The target is a bacterial OmpR/PhoB-type domain-containing protein.

Target sequence: MPVSPKEILLLELLLRHRGDVLSRTFIADKVWDMTFDCDSNLVDVNIRRLRQKIDDPFPRKLIHTIRGRGYVIE

Starting nanobody, numbered sequentially along the chain: QVQLQESGGGLVQAGGSLRLSCAASGSVSYIIKAGWYRQAPGKEREFVATIDLLGSTDYADSVKGRFTISRDNAKNTVYLQMNSLKPEDTAVYYCAVAAVVTDGTLYIATYWGQGTQVTVSS

Structure prediction before any mutation:
Amino acid sequence: MPVSPKEILLLELLLRHRGDVLSRTFIADKVWDMTFDCDSNLVDVNIRRLRQKIDDPFPRKLIHTIRGRGYVIE
Amino acid sequence: QVQLQESGGGLVQAGGSLRLSCAASGSVSYIIKAGWYRQAPGKEREFVATIDLLGSTDYADSVKGRFTISRDNAKNTVYLQMNSLKPEDTAVYYCAVAAVVTDGTLYIATYWGQGTQVTVSS
């Protein structure tokens, strides 16, 4: 099976849950299969990398940060 | 290896229309977001229009109502229909595409076209 890069898994997870704010813990579990002590830096770093490719070149963002809650594609 | 081929530019009289195309060739799986930018001589590149994979569009105020961005996912091609052209629209037009690409593995990358000249004479 081909291994998808984490950025693609992130994008597809957010799209699958379109309209739902996903917490860092939920994302870490689904993309990295991590448990209670998830590294929130890991999620944030990979969201930043994804944004650098798909949001930063364009004025309208696809991925939104909801402070204190997580990330969403609306 | 992804290449963007822009076409449809040229010389047109004021009030006329042009349709720009930006075809993404190579190992593109799908386009996440695309847009058009333009740069007139001696000016900074400016945003014109954008479209995402959900169909949401946005336009610079200077082109609203005259330009329409669209996409054909089967052809991995993005279009800019430019109507009611004015001399102020004269510029090199660039497409930008963020896409999921396959080249041994899947990844996301952003590409820019080489530019196509649009000249609107009065």

All structures and effects described here are computational predictions, not measurements.

## Lys33Gln

The binder's Lys33, in CDR1, hydrogen-bonds to the target's Ile54 and Arg60 backbone, salt-bridges Asp55 and rests against Phe58. How does predicted binding shift with Lys33Gln?

It shifts upward, making this variant the baseline. Glutamine keeps these partners, now meeting Asp55 with a hydrogen bond. A neutral amide may be easier to bury than a charge.

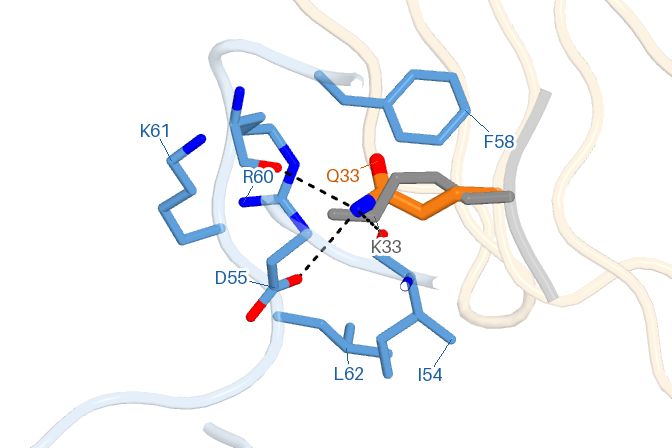
Lys33Gln, old side chain gray and new orange, with target residues including Ile54, Asp55, Phe58 and Arg60 in blue. Only one of the repeated predictions is pictured each time, with dashes for its possible hydrogen bonds; only those that persist from model to model count as bonds in the text.

## Gln33Asn

Gln33 links the target's Ile54, Asp55 and Arg60. Does the Gln33Asn variant lose predicted affinity?

Yes, so glutamine stays. Asparagine still reaches Ile54 and Phe58 but seems too short to bond with Asp55 and Arg60.

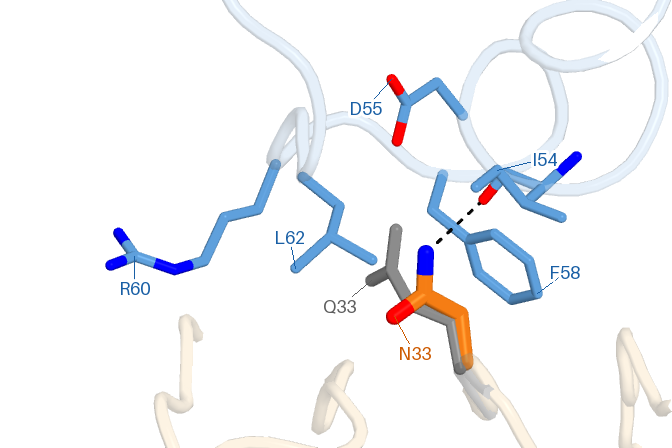
Gln33Asn beside target Ile54, Asp55, Phe58 and Arg60.

## Asp52His

In CDR2, Asp52 salt-bridges the target's Arg60 and touches Leu62. Does the modelled Asp52His variant hold on as well as before?

No, far less well. Histidine keeps only Leu62. Although the binder's Asp58 takes over the salt bridge, its Gln33 loses target Arg60 and its Leu53 loses target Leu62, suggesting that the ring unsettles its neighbors.

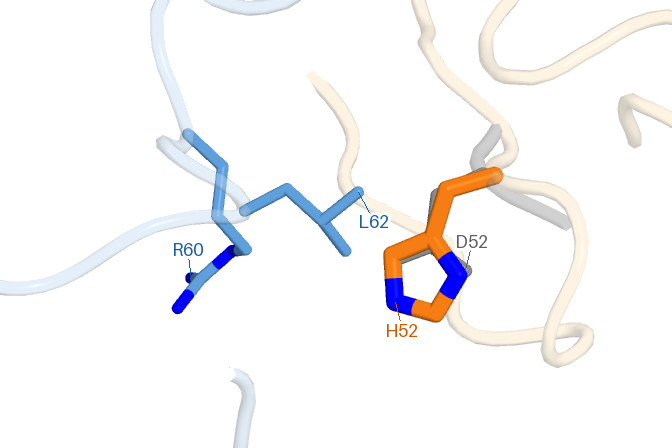
Asp52His beside target Arg60 and Leu62.

## Leu54Pro

The binder's Leu54, in CDR2, lies against target Arg18. Is Leu54Pro predicted to enhance affinity, reduce it or be neutral?

It reduces it. Proline touches Arg18 and Leu62, but the binder's Leu53 loses Leu62, perhaps because proline constrains the loop.

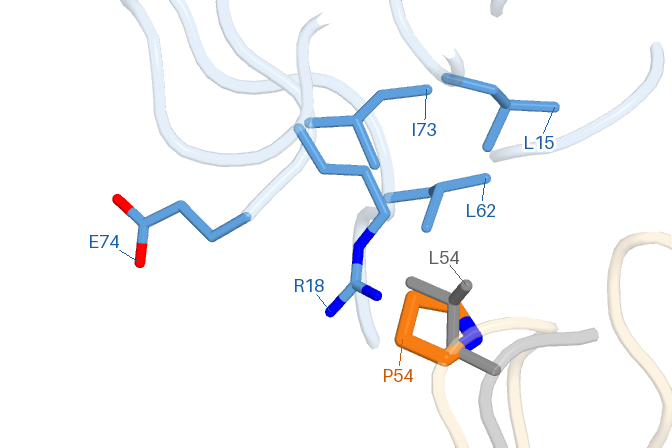
Leu54Pro near target Leu15, Arg18 and Leu62.

## Gln33Trp

Gln33 makes its hydrogen bonds alongside target Phe58. How does computed binding shift with Gln33Trp?

It shifts sharply downward, and no reliable complex emerges. Tryptophan is probably too bulky for this site.

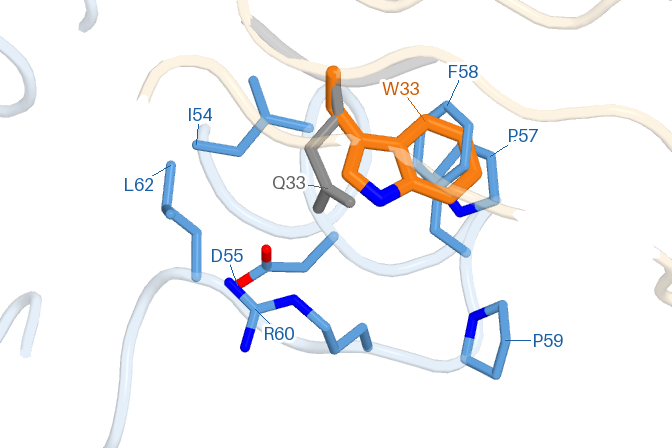
Gln33Trp laid onto the earlier design's pose, among target Ile54, Asp55, Phe58 and Arg60.

## Gln33Tyr

Gln33's amide reaches the target backbone at Ile54 and Arg60. Does Gln33Tyr lose predicted affinity?

Yes, a great deal, and the pose becomes uncertain. Tyrosine can hydrogen-bond, but its rigid ring likely cannot fit where a slender chain does.

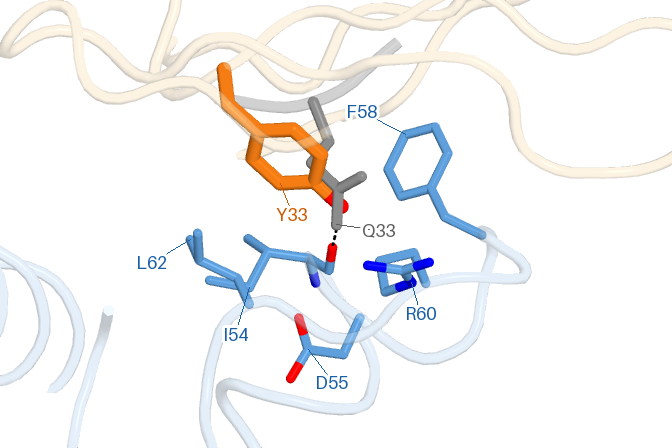
Gln33Tyr among target Ile54, Asp55, Phe58 and Arg60.

## Leu106Pro/Thr110Phe

In CDR3, Leu106 touches target Ile8, while Thr110 touches Pro57 and hydrogen-bonds to the Lys53 backbone. Is Leu106Pro/Thr110Phe expected to hold on as well?

Yes, even better, and it becomes the baseline. Proline keeps Ile8, and phenylalanine gives up the hydrogen bond to cover Pro57 and Phe58. Nonpolar burial may outweigh losses elsewhere, including Gln33's bond to target Asp55, but neither swap can be credited alone.

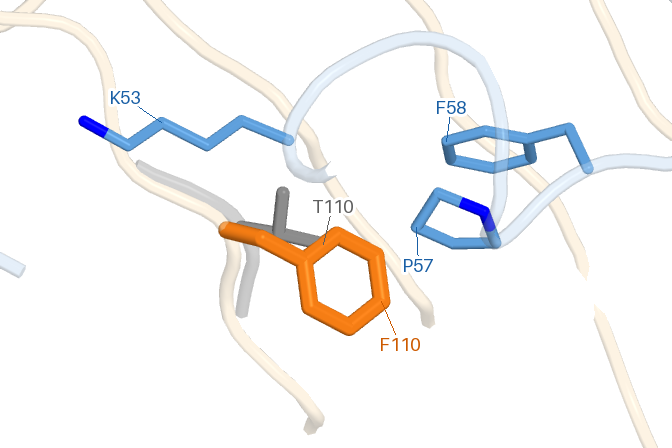
Thr110Phe beside target Lys53, Pro57 and Phe58.

## Asp52Phe

Asp52 still pairs with target Arg60 and touches Leu62. In the prediction, is Asp52Phe enhancing, reducing or neutral for affinity?

It is strongly reducing, with no dependable pose. As with histidine, a ring seems a poor substitute for a small acid beside arginine.

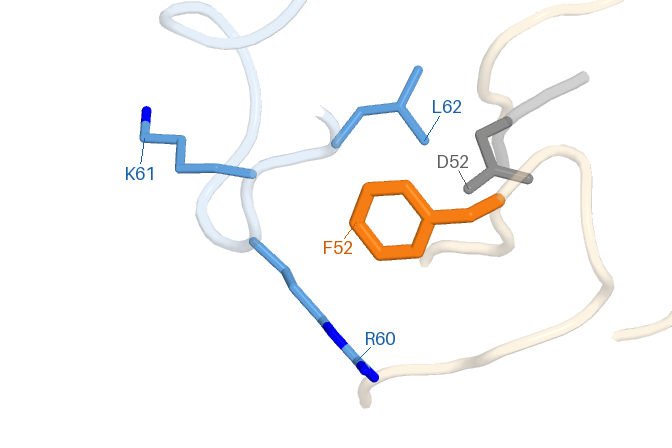
Asp52Phe beside target Arg60 and Leu62.

## Ile108Tyr

Ile108, in CDR3, nestles among target Glu7, Ile8, Leu11 and Lys53, its backbone bonding to Ser4 and Lys53. Which way, if any, does Ile108Tyr shift predicted binding?

It shifts far downward, and the binder cannot be placed with confidence. Tyrosine probably overfills the space between these helical residues.

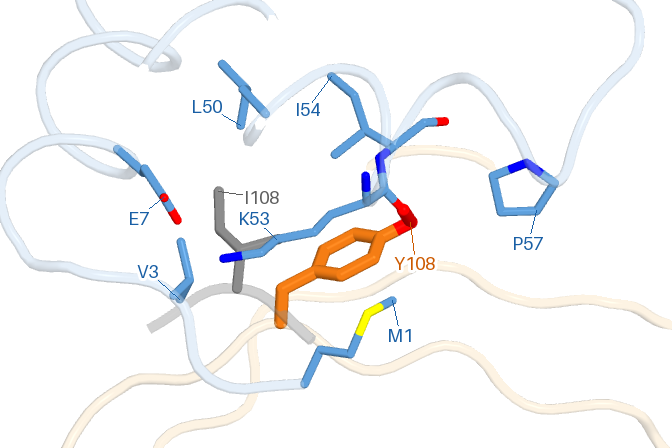
Ile108Tyr near target Glu7, Leu50, Lys53 and Ile54.

## Val97Leu/Phe110Ser

In CDR3, Val97 grazes target Phe58, while Phe110 covers Pro57 and Phe58. Does Val97Leu/Phe110Ser lose modelled affinity?

Yes, heavily, although Gln33 regains target Asp55. Leucine still grazes Phe58, and serine only brushes Lys53 and Pro57. Lost aromatic packing is a plausible cause, but the swaps are not separated.

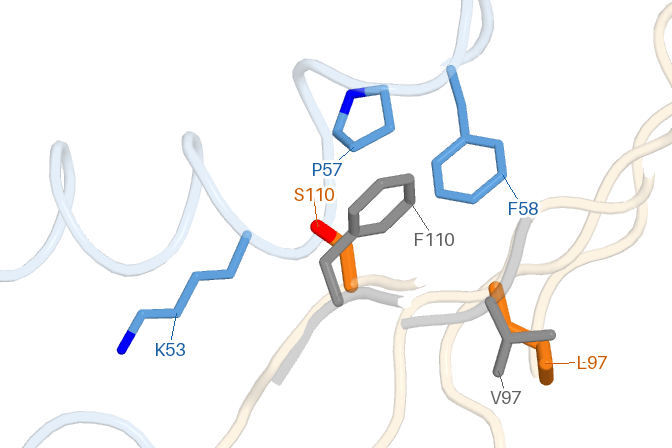
Val97Leu/Phe110Ser near target Lys53, Pro57 and Phe58.

## Leu54Phe

The binder's Leu54 leans on target Arg18. Does Leu54Phe hold on as well in the model?

Yes, and better, so it becomes the baseline. The ring spans Leu15, Arg18, Leu62 and Ile73, apparently filling a largely hydrophobic patch. The binder's Ala98 and Val100 also regain contact with target Phe58 and Ile8, respectively.

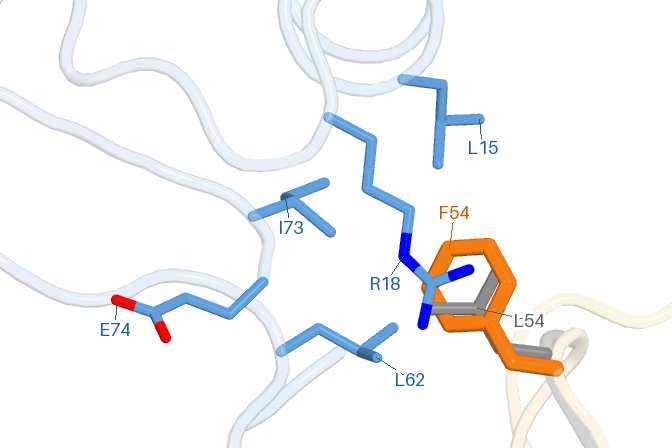
Leu54Phe among target Leu15, Arg18, Leu62 and Ile73.

## Phe54Gly

Phe54 covers the target patch around Leu15 and Ile73. Is Phe54Gly expected to enhance affinity, reduce it or be neutral?

It greatly reduces it. Glycine hardly reaches Arg18, and the binder's Leu53 loses target Leu62. Without a side chain, the patch is presumably left bare.

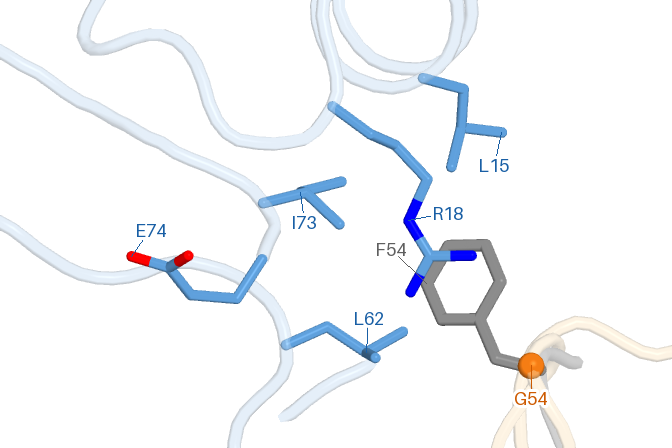
Phe54Gly among target Leu15, Arg18, Leu62 and Ile73.

## Thr50Val

Thr50, in CDR2, skims target Phe58, Pro59 and Arg60. How does predicted binding shift with Thr50Val?

It hardly shifts, so threonine stays. The similarly shaped valine sits closer to Phe58 and Arg60, but the binder's Ala98 loses Phe58, perhaps cancelling the gain.

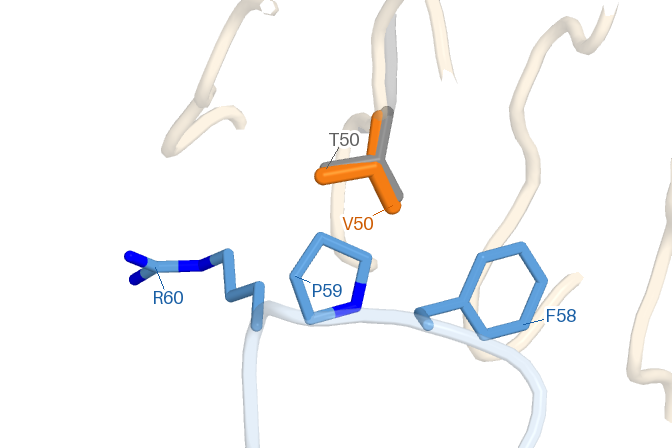
Thr50Val beside target Phe58, Pro59 and Arg60.

## Ala34Met

Ala34, in CDR1, only brushes target Phe58. Does Ala34Met lose computed affinity?

Yes, affinity is lost. Methionine makes the same faint contact, so the contacts do not explain the drop.

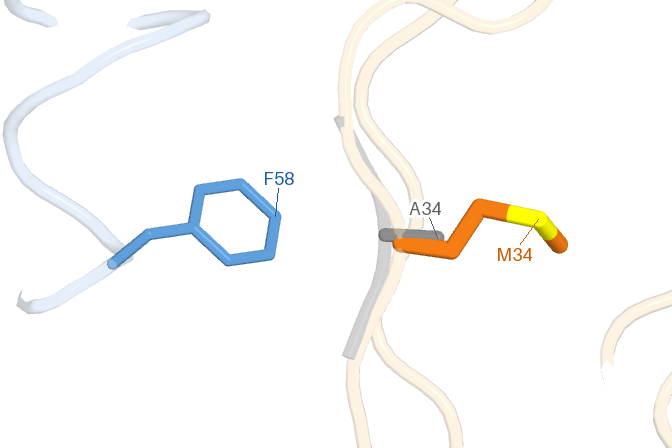
Ala34Met near target Phe58.

## Pro106Asp

Pro106 rests on target Ile8. Is Pro106Asp predicted to hold on as well as before?

Yes, about as well, and proline is retained. Aspartate also touches Ile8, suggesting a position exposed enough to tolerate charge.

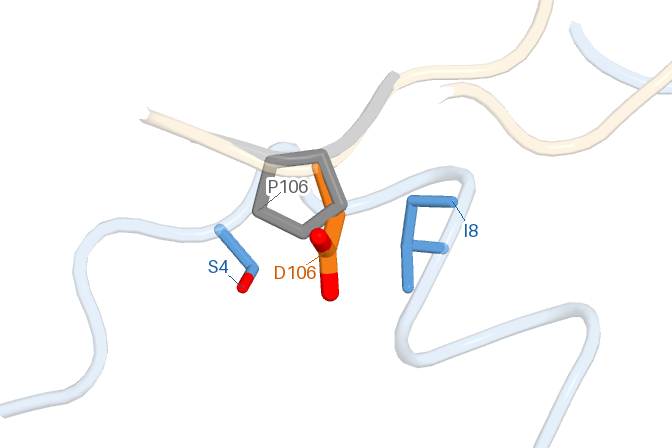
Pro106Asp near target Ser4 and Ile8.

## Phe54Lys/Ile108Leu

Phe54 spans target Leu15, Arg18, Leu62 and Ile73, while Ile108 meets Glu7, Ile8, Leu11 and Lys53. Is Phe54Lys/Ile108Leu enhancing, reducing or neutral for modelled affinity?

It is strongly reducing. Lysine keeps only Arg18, bringing like charges together. Leucine trades Leu11 for Leu50 and loses the backbone bond to Lys53. Repulsion and lost packing may both matter, but each swap's share is unknown.

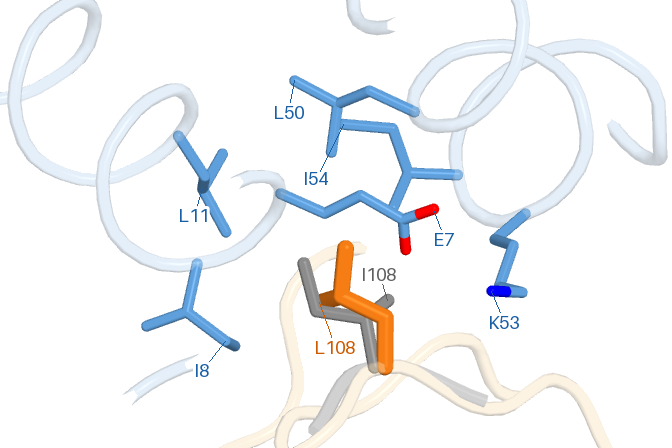
Ile108Leu among target Glu7, Ile8, Leu11, Leu50 and Lys53.

## Tyr107Val

Tyr107, in CDR3, grazes target Pro2 and Ile8. How does expected binding shift with Tyr107Val?

It barely moves, and tyrosine stays. Valine skims Ile8, while the binder's Thr105 and Pro106 pick up target Pro5. The ring seems dispensable.

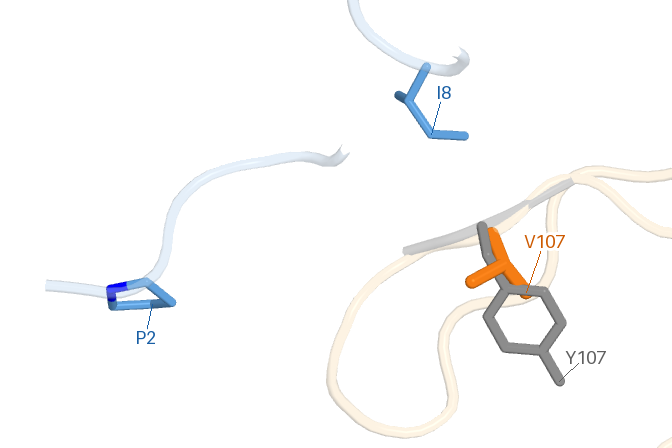
Tyr107Val near target Pro2 and Ile8.

## Leu53Met

Leu53, in CDR2, sits against target Leu15 and Leu62. Does Leu53Met lose predicted affinity?

No, it is roughly preserved, and the baseline stands. Methionine loses Leu62 but keeps Leu15, which may suffice.

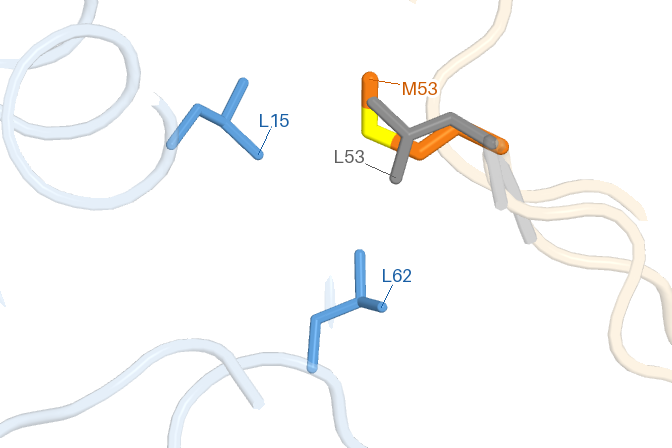
Leu53Met beside target Leu15 and Leu62.

## What the target wants

The best design, Lys33Gln/Leu54Phe/Leu106Pro/Thr110Phe, is predicted to bind far better than the starting nanobody, with a confidently modelled interface.

Its sequence: QVQLQESGGGLVQAGGSLRLSCAASGSVSYIIQAGWYRQAPGKEREFVATIDLFGSTDYADSVKGRFTISRDNAKNTVYLQMNSLKPEDTAVYYCAVAAVVTDGTPYIAFYWGQGTQVTVSS

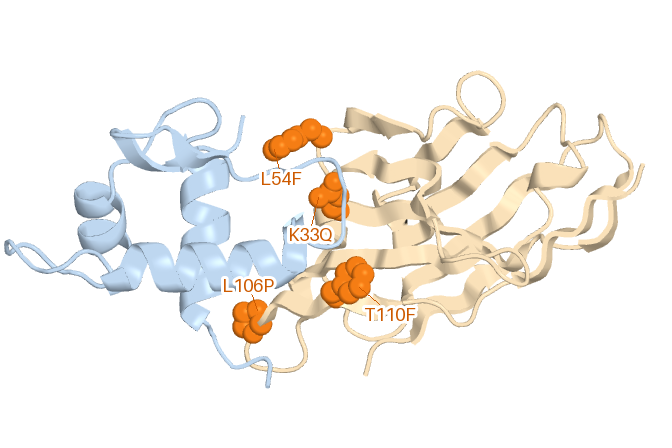
The final complex, target pale blue and binder pale orange, with side chains that differ from the start as orange spheres.

The predictions favor broad nonpolar packing around a well-fitted polar anchor. Binder position 54 does best with phenylalanine over target Leu15, Arg18, Leu62 and Ile73. Phenylalanine at 110 appears to suit target Pro57 and Phe58, though it is never tested alone, and isoleucine at 108 fits against the target's helices. The anchor is Gln33, neutral and long enough to reach the target backbone at Ile54 and Arg60. Aspartate is preferred at binder position 52, although its salt bridge is absent from the final model.

The predictions disfavor aromatic rings at binder positions 33, 52 and 108, asparagine at 33, methionine at 34, and glycine, proline or probably a positive charge at 54. Positions 50, 53, 106 and 107 tolerate the single swaps tried, without clear gain.